Designing a minibinder against an Arthrobacter DUF1643 domain-containing protein

Target, a DUF1643 domain-containing protein from Arthrobacter: MSEIVMSLRDPLRTAVGTVSFRYQLTRQWRQRDDPSLLTVIMLNPSIADALQDDRTVRRCISLADAAGADGLRVVNLFALRSTDPEGLKAVTDAVGPENDDYILDATRTSTTMVAAWGAHAFARARAQQVFEVLHREGVNLQCWGTTKDGHPRHPLYVHSSTPLVSWSPPAA

Starting minibinder, 66 residues: HRLKSIETLNRKIRFEIAKAAKEWLKKPPSDATVKGNTITAPHDDLILEVEQFDSGEPVVIIRNAQ

This is the structural model for those sequences.
Amino acid sequence: MSEIVMSLRDPLRTAVGTVSFRYQLTRQWRQRDDPSLLTVIMLNPSIADALQDDRTVRRCISLADAAGADGLRVVNLFALRSTDPEGLKAVTDAVGPENDDYILDATRTSTTMVAAWGAHAFARARAQQVFEVLHREGVNLQCWGTTKDGHPRHPLYVHSSTPLVSWSPPAA
Amino acid sequence: HRLKSIETLNRKIRFEIAKAAKEWLKKPPSDATVKGNTITAPHDDLILEVEQFDSGEPVVIIRNAQ
């Protein structure tokens, strides 16, 4: 059963998950009653959590702020906590049992949905699955640019001022 | 009013919970379980675990009651 961890100093800093999975992480830097939120969909969580940011989350905040957002949500193709993406291959359920629910929840409260999961071959089927779920719900994805083969770039590979563009998965 | 609903950024509810949790650090509610650095009690239809570690900022862990 998932739990929410919330900072008492900044109640807008949260993470939800279990010891094994991080389903969603939230940040907000402008205090508005009706904030404009940007959700980024990445490959999998690393070390960032309710109280801790990593380089990737800091870059996402910069990119989201440059896009005019008041806050950020991070969700993932795979919710399994791992500092090494290759570790996802060795696990039967790296997605996590509640992950799709948290991805869809983010669509209901975010102004903008951004794909940023990179180009890992092992993630192709899951990326297509997530795209199709969102497409059925009428959700359009954007990205901060693509790799040569059309996959959405990870936030650390783009400049902080990079604009969003529309994104759809490349043909197979 | 599930955990997923709380995650959708009802700012008012989050600040209400944080305010209650800070008060618990001063004086735990009478129905609380206090173990070490953790105060656990119900709050409306939720269970809150308020934790204050020596070197970190305090947090509250929030789950559904059941």

The site centred on a strand near the target's N-terminus, E3 to S7, and the loop that follows it. In the starting design, the binder's fourth strand ran alongside it, with P58, V60 and I62 making backbone hydrogen bonds to target L8, M6 and I4, respectively. The binder's first helix lay against target M6, L8, P11 and L12, while binder K4 and R11 formed salt bridges with target D101 and D33.

All structures and effects on binding here were computed, so they are plausible estimates rather than measurements. Each step edited the binder and was compared with the incumbent, the best design up to that point.

Step 1. With L to I at position 3 and V to H at position 60, predicted affinity fell, and the starting design remained the incumbent. V60 had paired with the backbone of target M6 and rested against M6 and L8. H60 instead hydrogen-bonded to target E3 and touched V5, and binder P58 lost its backbone bond to target L8. Binder position 3 also lost its packing against target I4. A larger, more polar side chain at position 60 probably upset the strand pairing, although neither edit was tried alone.

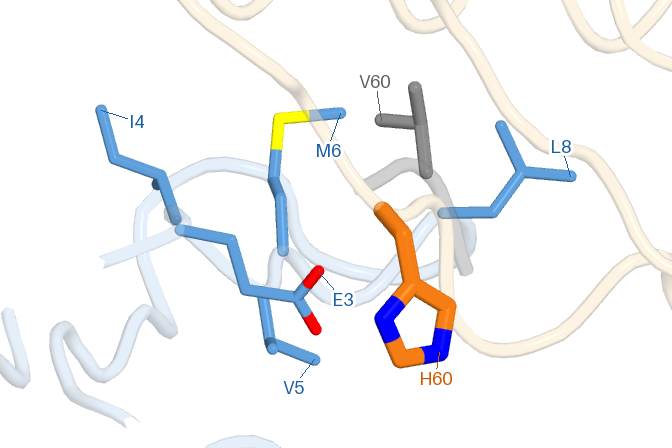
V to H at position 60, with the old side chain in gray, the new one in orange, and target E3, I4, V5, M6 and L8 in blue. The close-ups each come from a single predicted structure, whose polar contacts are dashed; some don't hold up in repeat predictions, and the text doesn't count them.

Step 2. V to I at position 50, together with I to E at position 61, was predicted to weaken binding, and both were dropped. V50 had only grazed target L8, and I50 made no consistent contact. I61 had rested against target E3, whereas E61 put a negative charge beside that glutamate. Repulsion is the likelier explanation, though the edit at position 50 may have contributed.

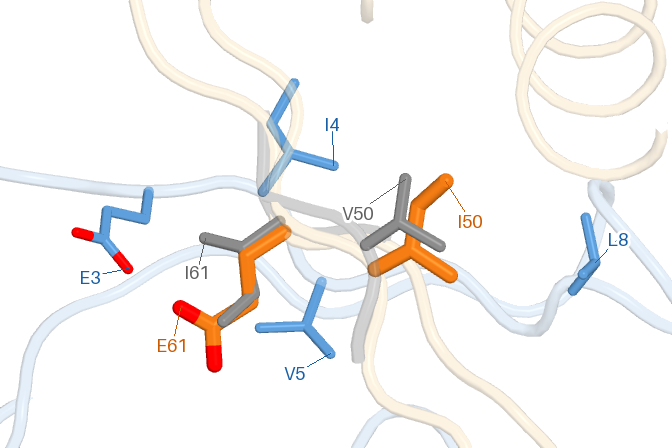
I to E at position 61 and V to I at position 50, with target E3, I4, V5 and L8.

Step 3. E to D at position 7 left predicted affinity about the same and was not kept. E7 had been at the fringe of target R73 and D105. The shorter D7 formed a salt bridge with target R73 and a hydrogen bond with T109, but also sat near the negative charge of D105. Attraction and repulsion may have cancelled.

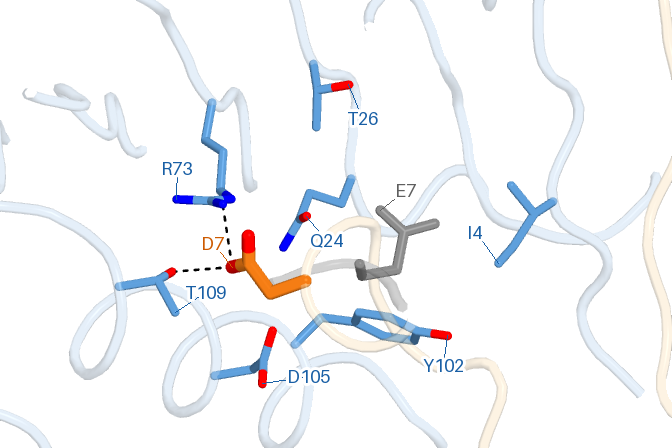
E to D at position 7, with target residues including R73, D105 and T109.

Step 4. After R to Q at position 11, predicted affinity rose, and this variant became the incumbent. R11, in the first helix, had formed a salt bridge with target D33. Q11 exchanged it for hydrogen bonds to target Q28 and the backbone of R32. Binder F15 also reached target Q31, while binder V60 lost touch with target L8. A neutral amide can both donate and accept hydrogen bonds, which suits this polar patch, but the benefit may have come simply from removing the long, charged arginine.

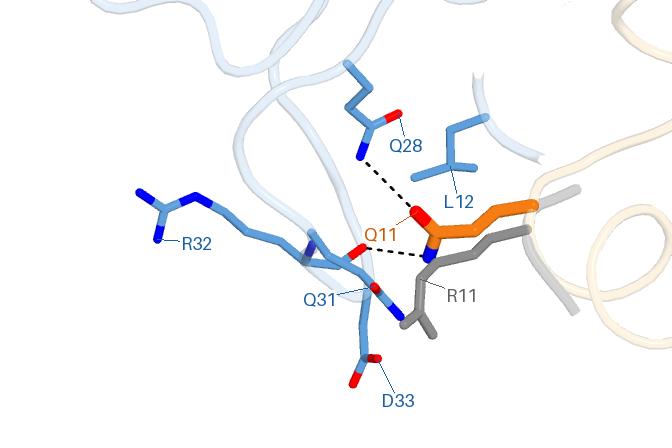
R to Q at position 11, with target L12, Q28, Q31, R32 and D33.

Step 5. E to S at position 7 made no appreciable difference to predicted affinity, so the incumbent stood. In the incumbent, E7 lay near the like charge of target D105, which S7 only brushed. Removing that charge might have been expected to help, but repulsion from a loop at the edge of the site was probably weak to begin with.

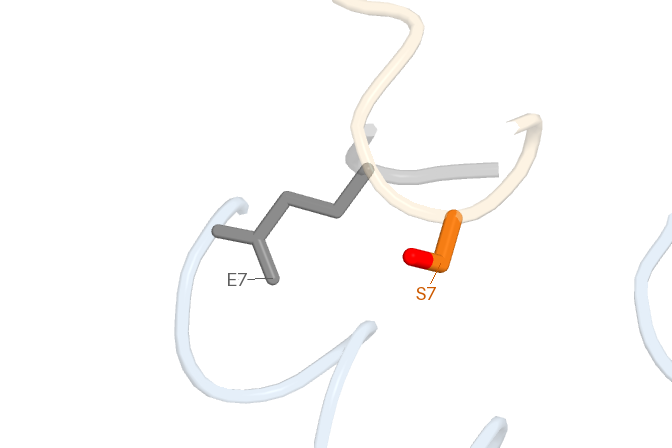
E to S at position 7, with the old binder laid onto the new pose and no target residue near enough to draw.

Step 6. With Q to G at position 66, predicted affinity held steady, and the edit was set aside. Q66, the binder's last residue, had made glancing contact with target M1, and glycine made none that persisted. At the other end of the binder, L3 gained packing against target I4, and binder I6 against target V16 and T26, without evident benefit.

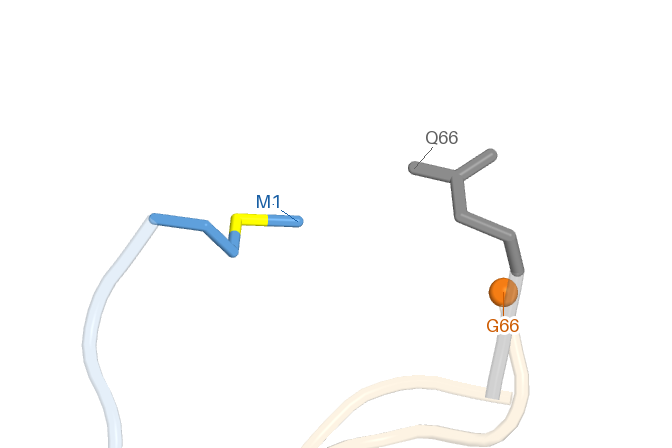
Q to G at position 66, with target M1.

Step 7. E to D at position 7, now in the design carrying Q11, left predicted affinity essentially unchanged and was not adopted. E7 had been near target D105, while D7 had no lasting contact. The salt bridge seen in step 3 did not recur, a reason to be cautious about any single modelled contact from this loop.

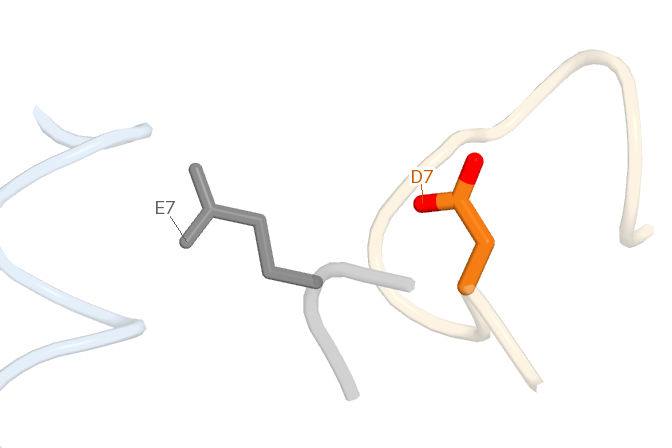
E to D at position 7, with the old binder superimposed on the new pose and no target residue within drawing range.

Step 8. R to L at position 14 and V to E at position 59 together had little effect on predicted affinity, and neither was carried forward. R14 had lain against target M6 and P11, whereas L14 reached only M6. E59 kept valine's contact with target L51 but lost V5. Elsewhere, binder I6 gained target S2 and binder E57 lost target L51. Either both edits were tolerated or their effects offset each other.

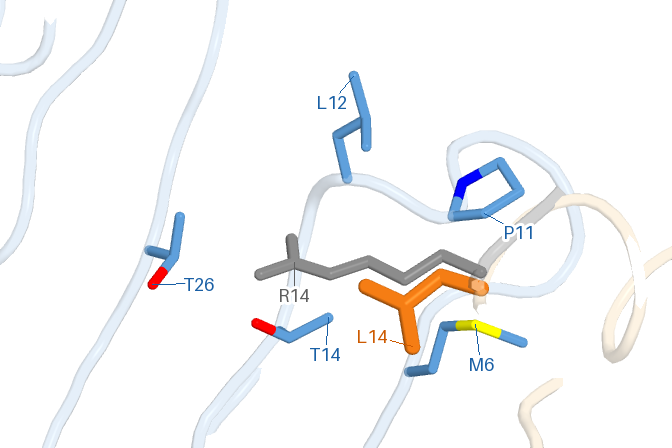
R to L at position 14, with target M6, P11, L12, T14 and T26.

Step 9. Q to P at position 11 was predicted neither to strengthen nor to weaken binding noticeably, so Q11 stayed. Proline gave up the hydrogen bonds to target Q28 and R32 and merely skimmed L12. Among other shifts, binder E57 gained a salt bridge with target R13 and binder V60 regained target L8. These may have compensated, but the result also suggests that step 4 owed more to losing arginine than to glutamine's hydrogen bonds.

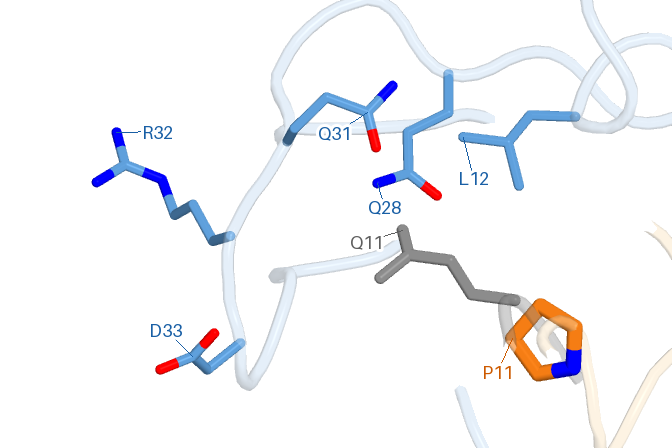
Q to P at position 11, with target L12, Q28, Q31, R32 and D33.

Step 10. After K to Y at position 4, predicted affinity stayed level, and the incumbent was retained. Although K4 had formed a salt bridge in the starting design, it no longer had a stable contact in the incumbent, and Y4 found none either. The aromatic ring apparently had no target surface to cover.

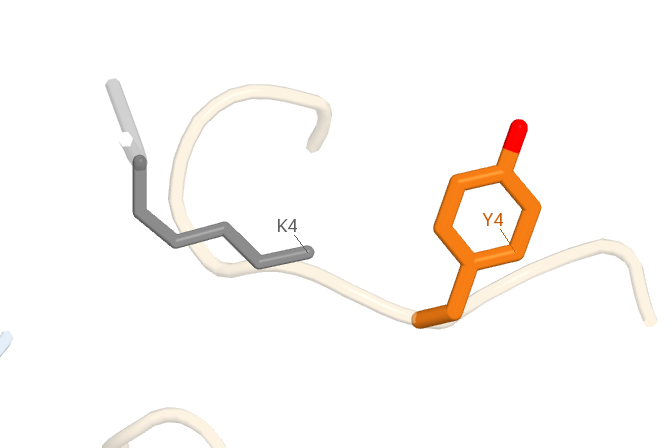
K to Y at position 4, with the old binder overlaid on the new pose and no target residue close enough to show.

Step 11. F to L at position 15 gave about the same predicted affinity and was not taken up. F15 had touched target P11, L12 and Q31, and leucine kept P11 and L12. Neighbouring binder R14 shifted from target P11 to L12. This nonpolar part of the target loop seemed to accept an aliphatic side chain as readily as a ring.

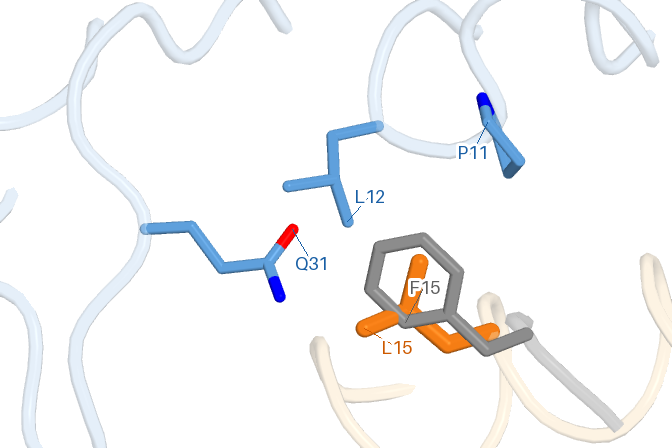
F to L at position 15, with target P11, L12 and Q31.

Step 12. With R to F at position 14 and P to A at position 58, predicted affinity increased, and both edits entered the incumbent. R14 had contacted target M6 and P11, and F14 extended that coverage to I4 and T14. A58 preserved proline's backbone bond and packing with target L8. Binder F53 gained target L51, while some contacts lapsed, including that of binder I17 with target M6. A broad, uncharged ring plausibly suited this largely nonpolar patch. However, alanine also frees the strand's backbone from proline's constraint, so the gain cannot be assigned to either edit alone.

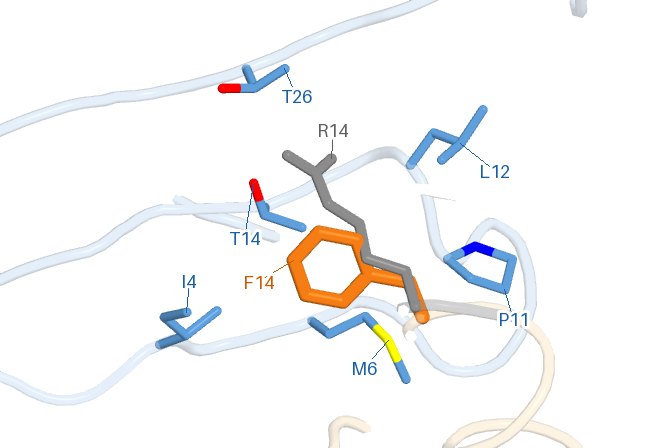
R to F at position 14, with target I4, M6, P11, L12, T14 and T26.

Step 13. I to D at position 13 was predicted to strengthen binding and was carried forward. Neither I13 nor D13 made steady contact with the target, although binder I17, a helical turn away, recovered its packing against target M6. The contacts do not really explain the gain, which may have been an indirect effect on how the helix sat.

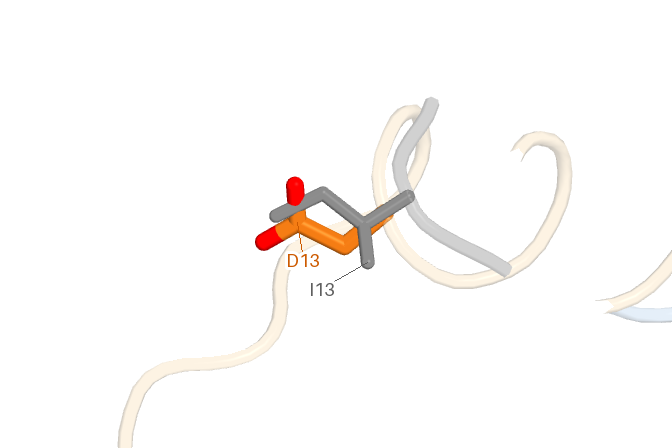
I to D at position 13, with no target residue near enough to appear.

Step 14. F to M at position 53 came with I to S at position 62, and predicted affinity decreased, leaving the incumbent in place. M53 retained little of phenylalanine's contact with target L51. I62 had bonded to the backbone of target I4 and nestled against I4 and M6, but S62 only grazed E3. The backbone bond to target L8 passed from binder A58 to E57, and binder V59 now paired with target M6, suggesting that the strand had slipped by one residue. Isoleucine's nonpolar bulk may have held the strand in register, though its role was not isolated.

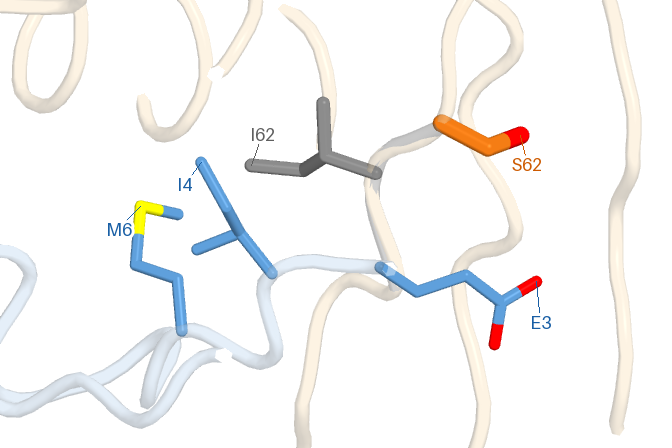
I to S at position 62, with target E3, I4 and M6.

Step 15. V to Q at position 59 and I to T at position 61 left predicted affinity much as it was, and neither was kept. Like the residues they replaced, Q59 lay against target V5 and L51, and T61 against target E3, although binder I62 lost contact with target M6. Side chains alternate sides along a strand, and the face bearing positions 59 and 61 appeared to tolerate neutral polar groups.

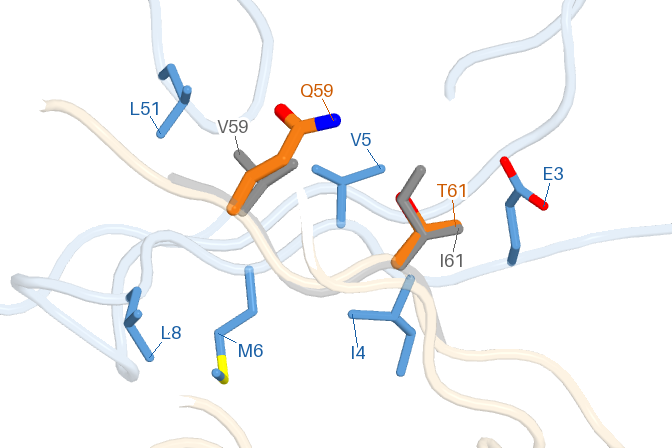
V to Q at position 59 and I to T at position 61, with target E3, I4, V5, M6, L8 and L51.

Step 16. F to Y at position 14 produced no clear change in predicted affinity, so F14 remained. Tyrosine covered the same target residues, I4, M6, P11 and T14, and also reached L12. The shared ring presumably did the packing, with the added hydroxyl making little difference.

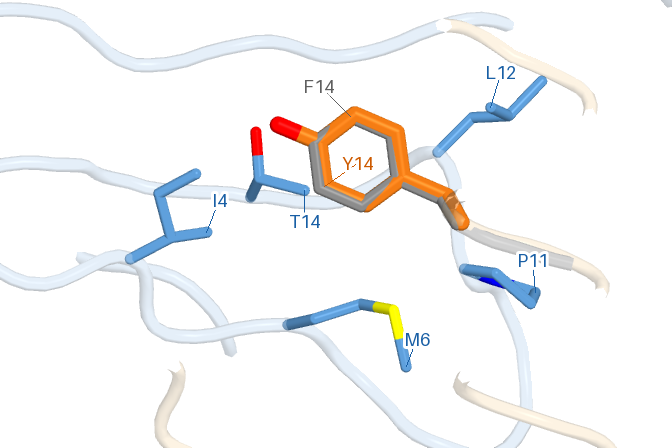
F to Y at position 14, with target I4, M6, P11, L12 and T14.

Step 17. With V to W at position 59 and I to N at position 62, predicted affinity fell sharply, and the edits were rejected. V59 had rested on target V5 and L51, and I62 had tied the strand to target I4 and M6. The variant could not be placed reliably on the target, so there were no new contacts to interpret. As in step 14, a polar residue at position 62 accompanied a loss, but the bulky tryptophan may also have obstructed pairing.

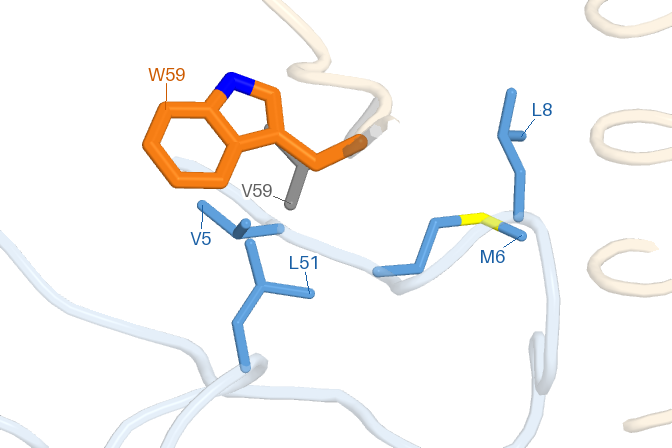
V to W at position 59, with target V5, M6, L8 and L51.

The best design overall was the incumbent from step 13. It carried R to Q at position 11, I to D at position 13, R to F at position 14 and P to A at position 58. Its predicted affinity was far above that of the starting design, and its interface was modelled with confidence.

Final sequence: HRLKSIETLNQKDFFEIAKAAKEWLKKPPSDATVKGNTITAPHDDLILEVEQFDSGEAVVIIRNAQ

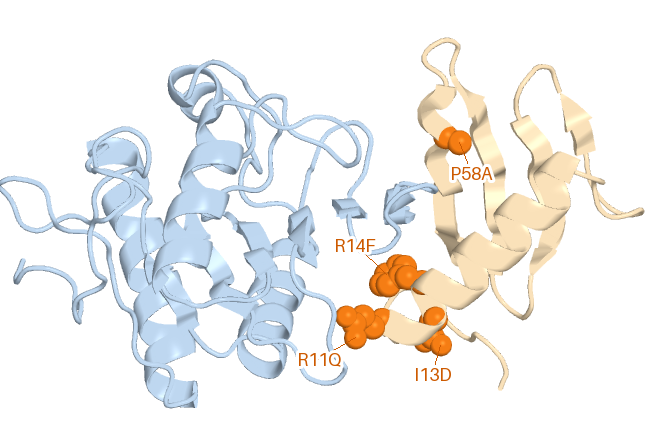
The whole final complex, with the target in pale blue, the binder in pale orange and the side chains that differ from the start as orange spheres.

For this target, the predictions favored a binder strand held in register, with positions 58, 60 and 62 bonded to the backbone of target L8, M6 and I4. Nonpolar alanine, valine and isoleucine served there, while binder positions 59 and 61 accepted either nonpolar or neutral polar side chains. On the binder's helix, the favored design had an aromatic ring at position 14 over target I4, M6, P11 and T14, a hydrophobic residue at position 15, and an uncharged residue in place of arginine at position 11. Aspartate was preferred to isoleucine at position 13 for unclear reasons, and the edits at positions 4, 7 and 66 mattered little. The predictions argued against histidine at position 60, a negative charge at position 61 beside target E3, and especially a polar residue at position 62, with tryptophan at position 59 also suspect, although each of these was seen only alongside a second edit.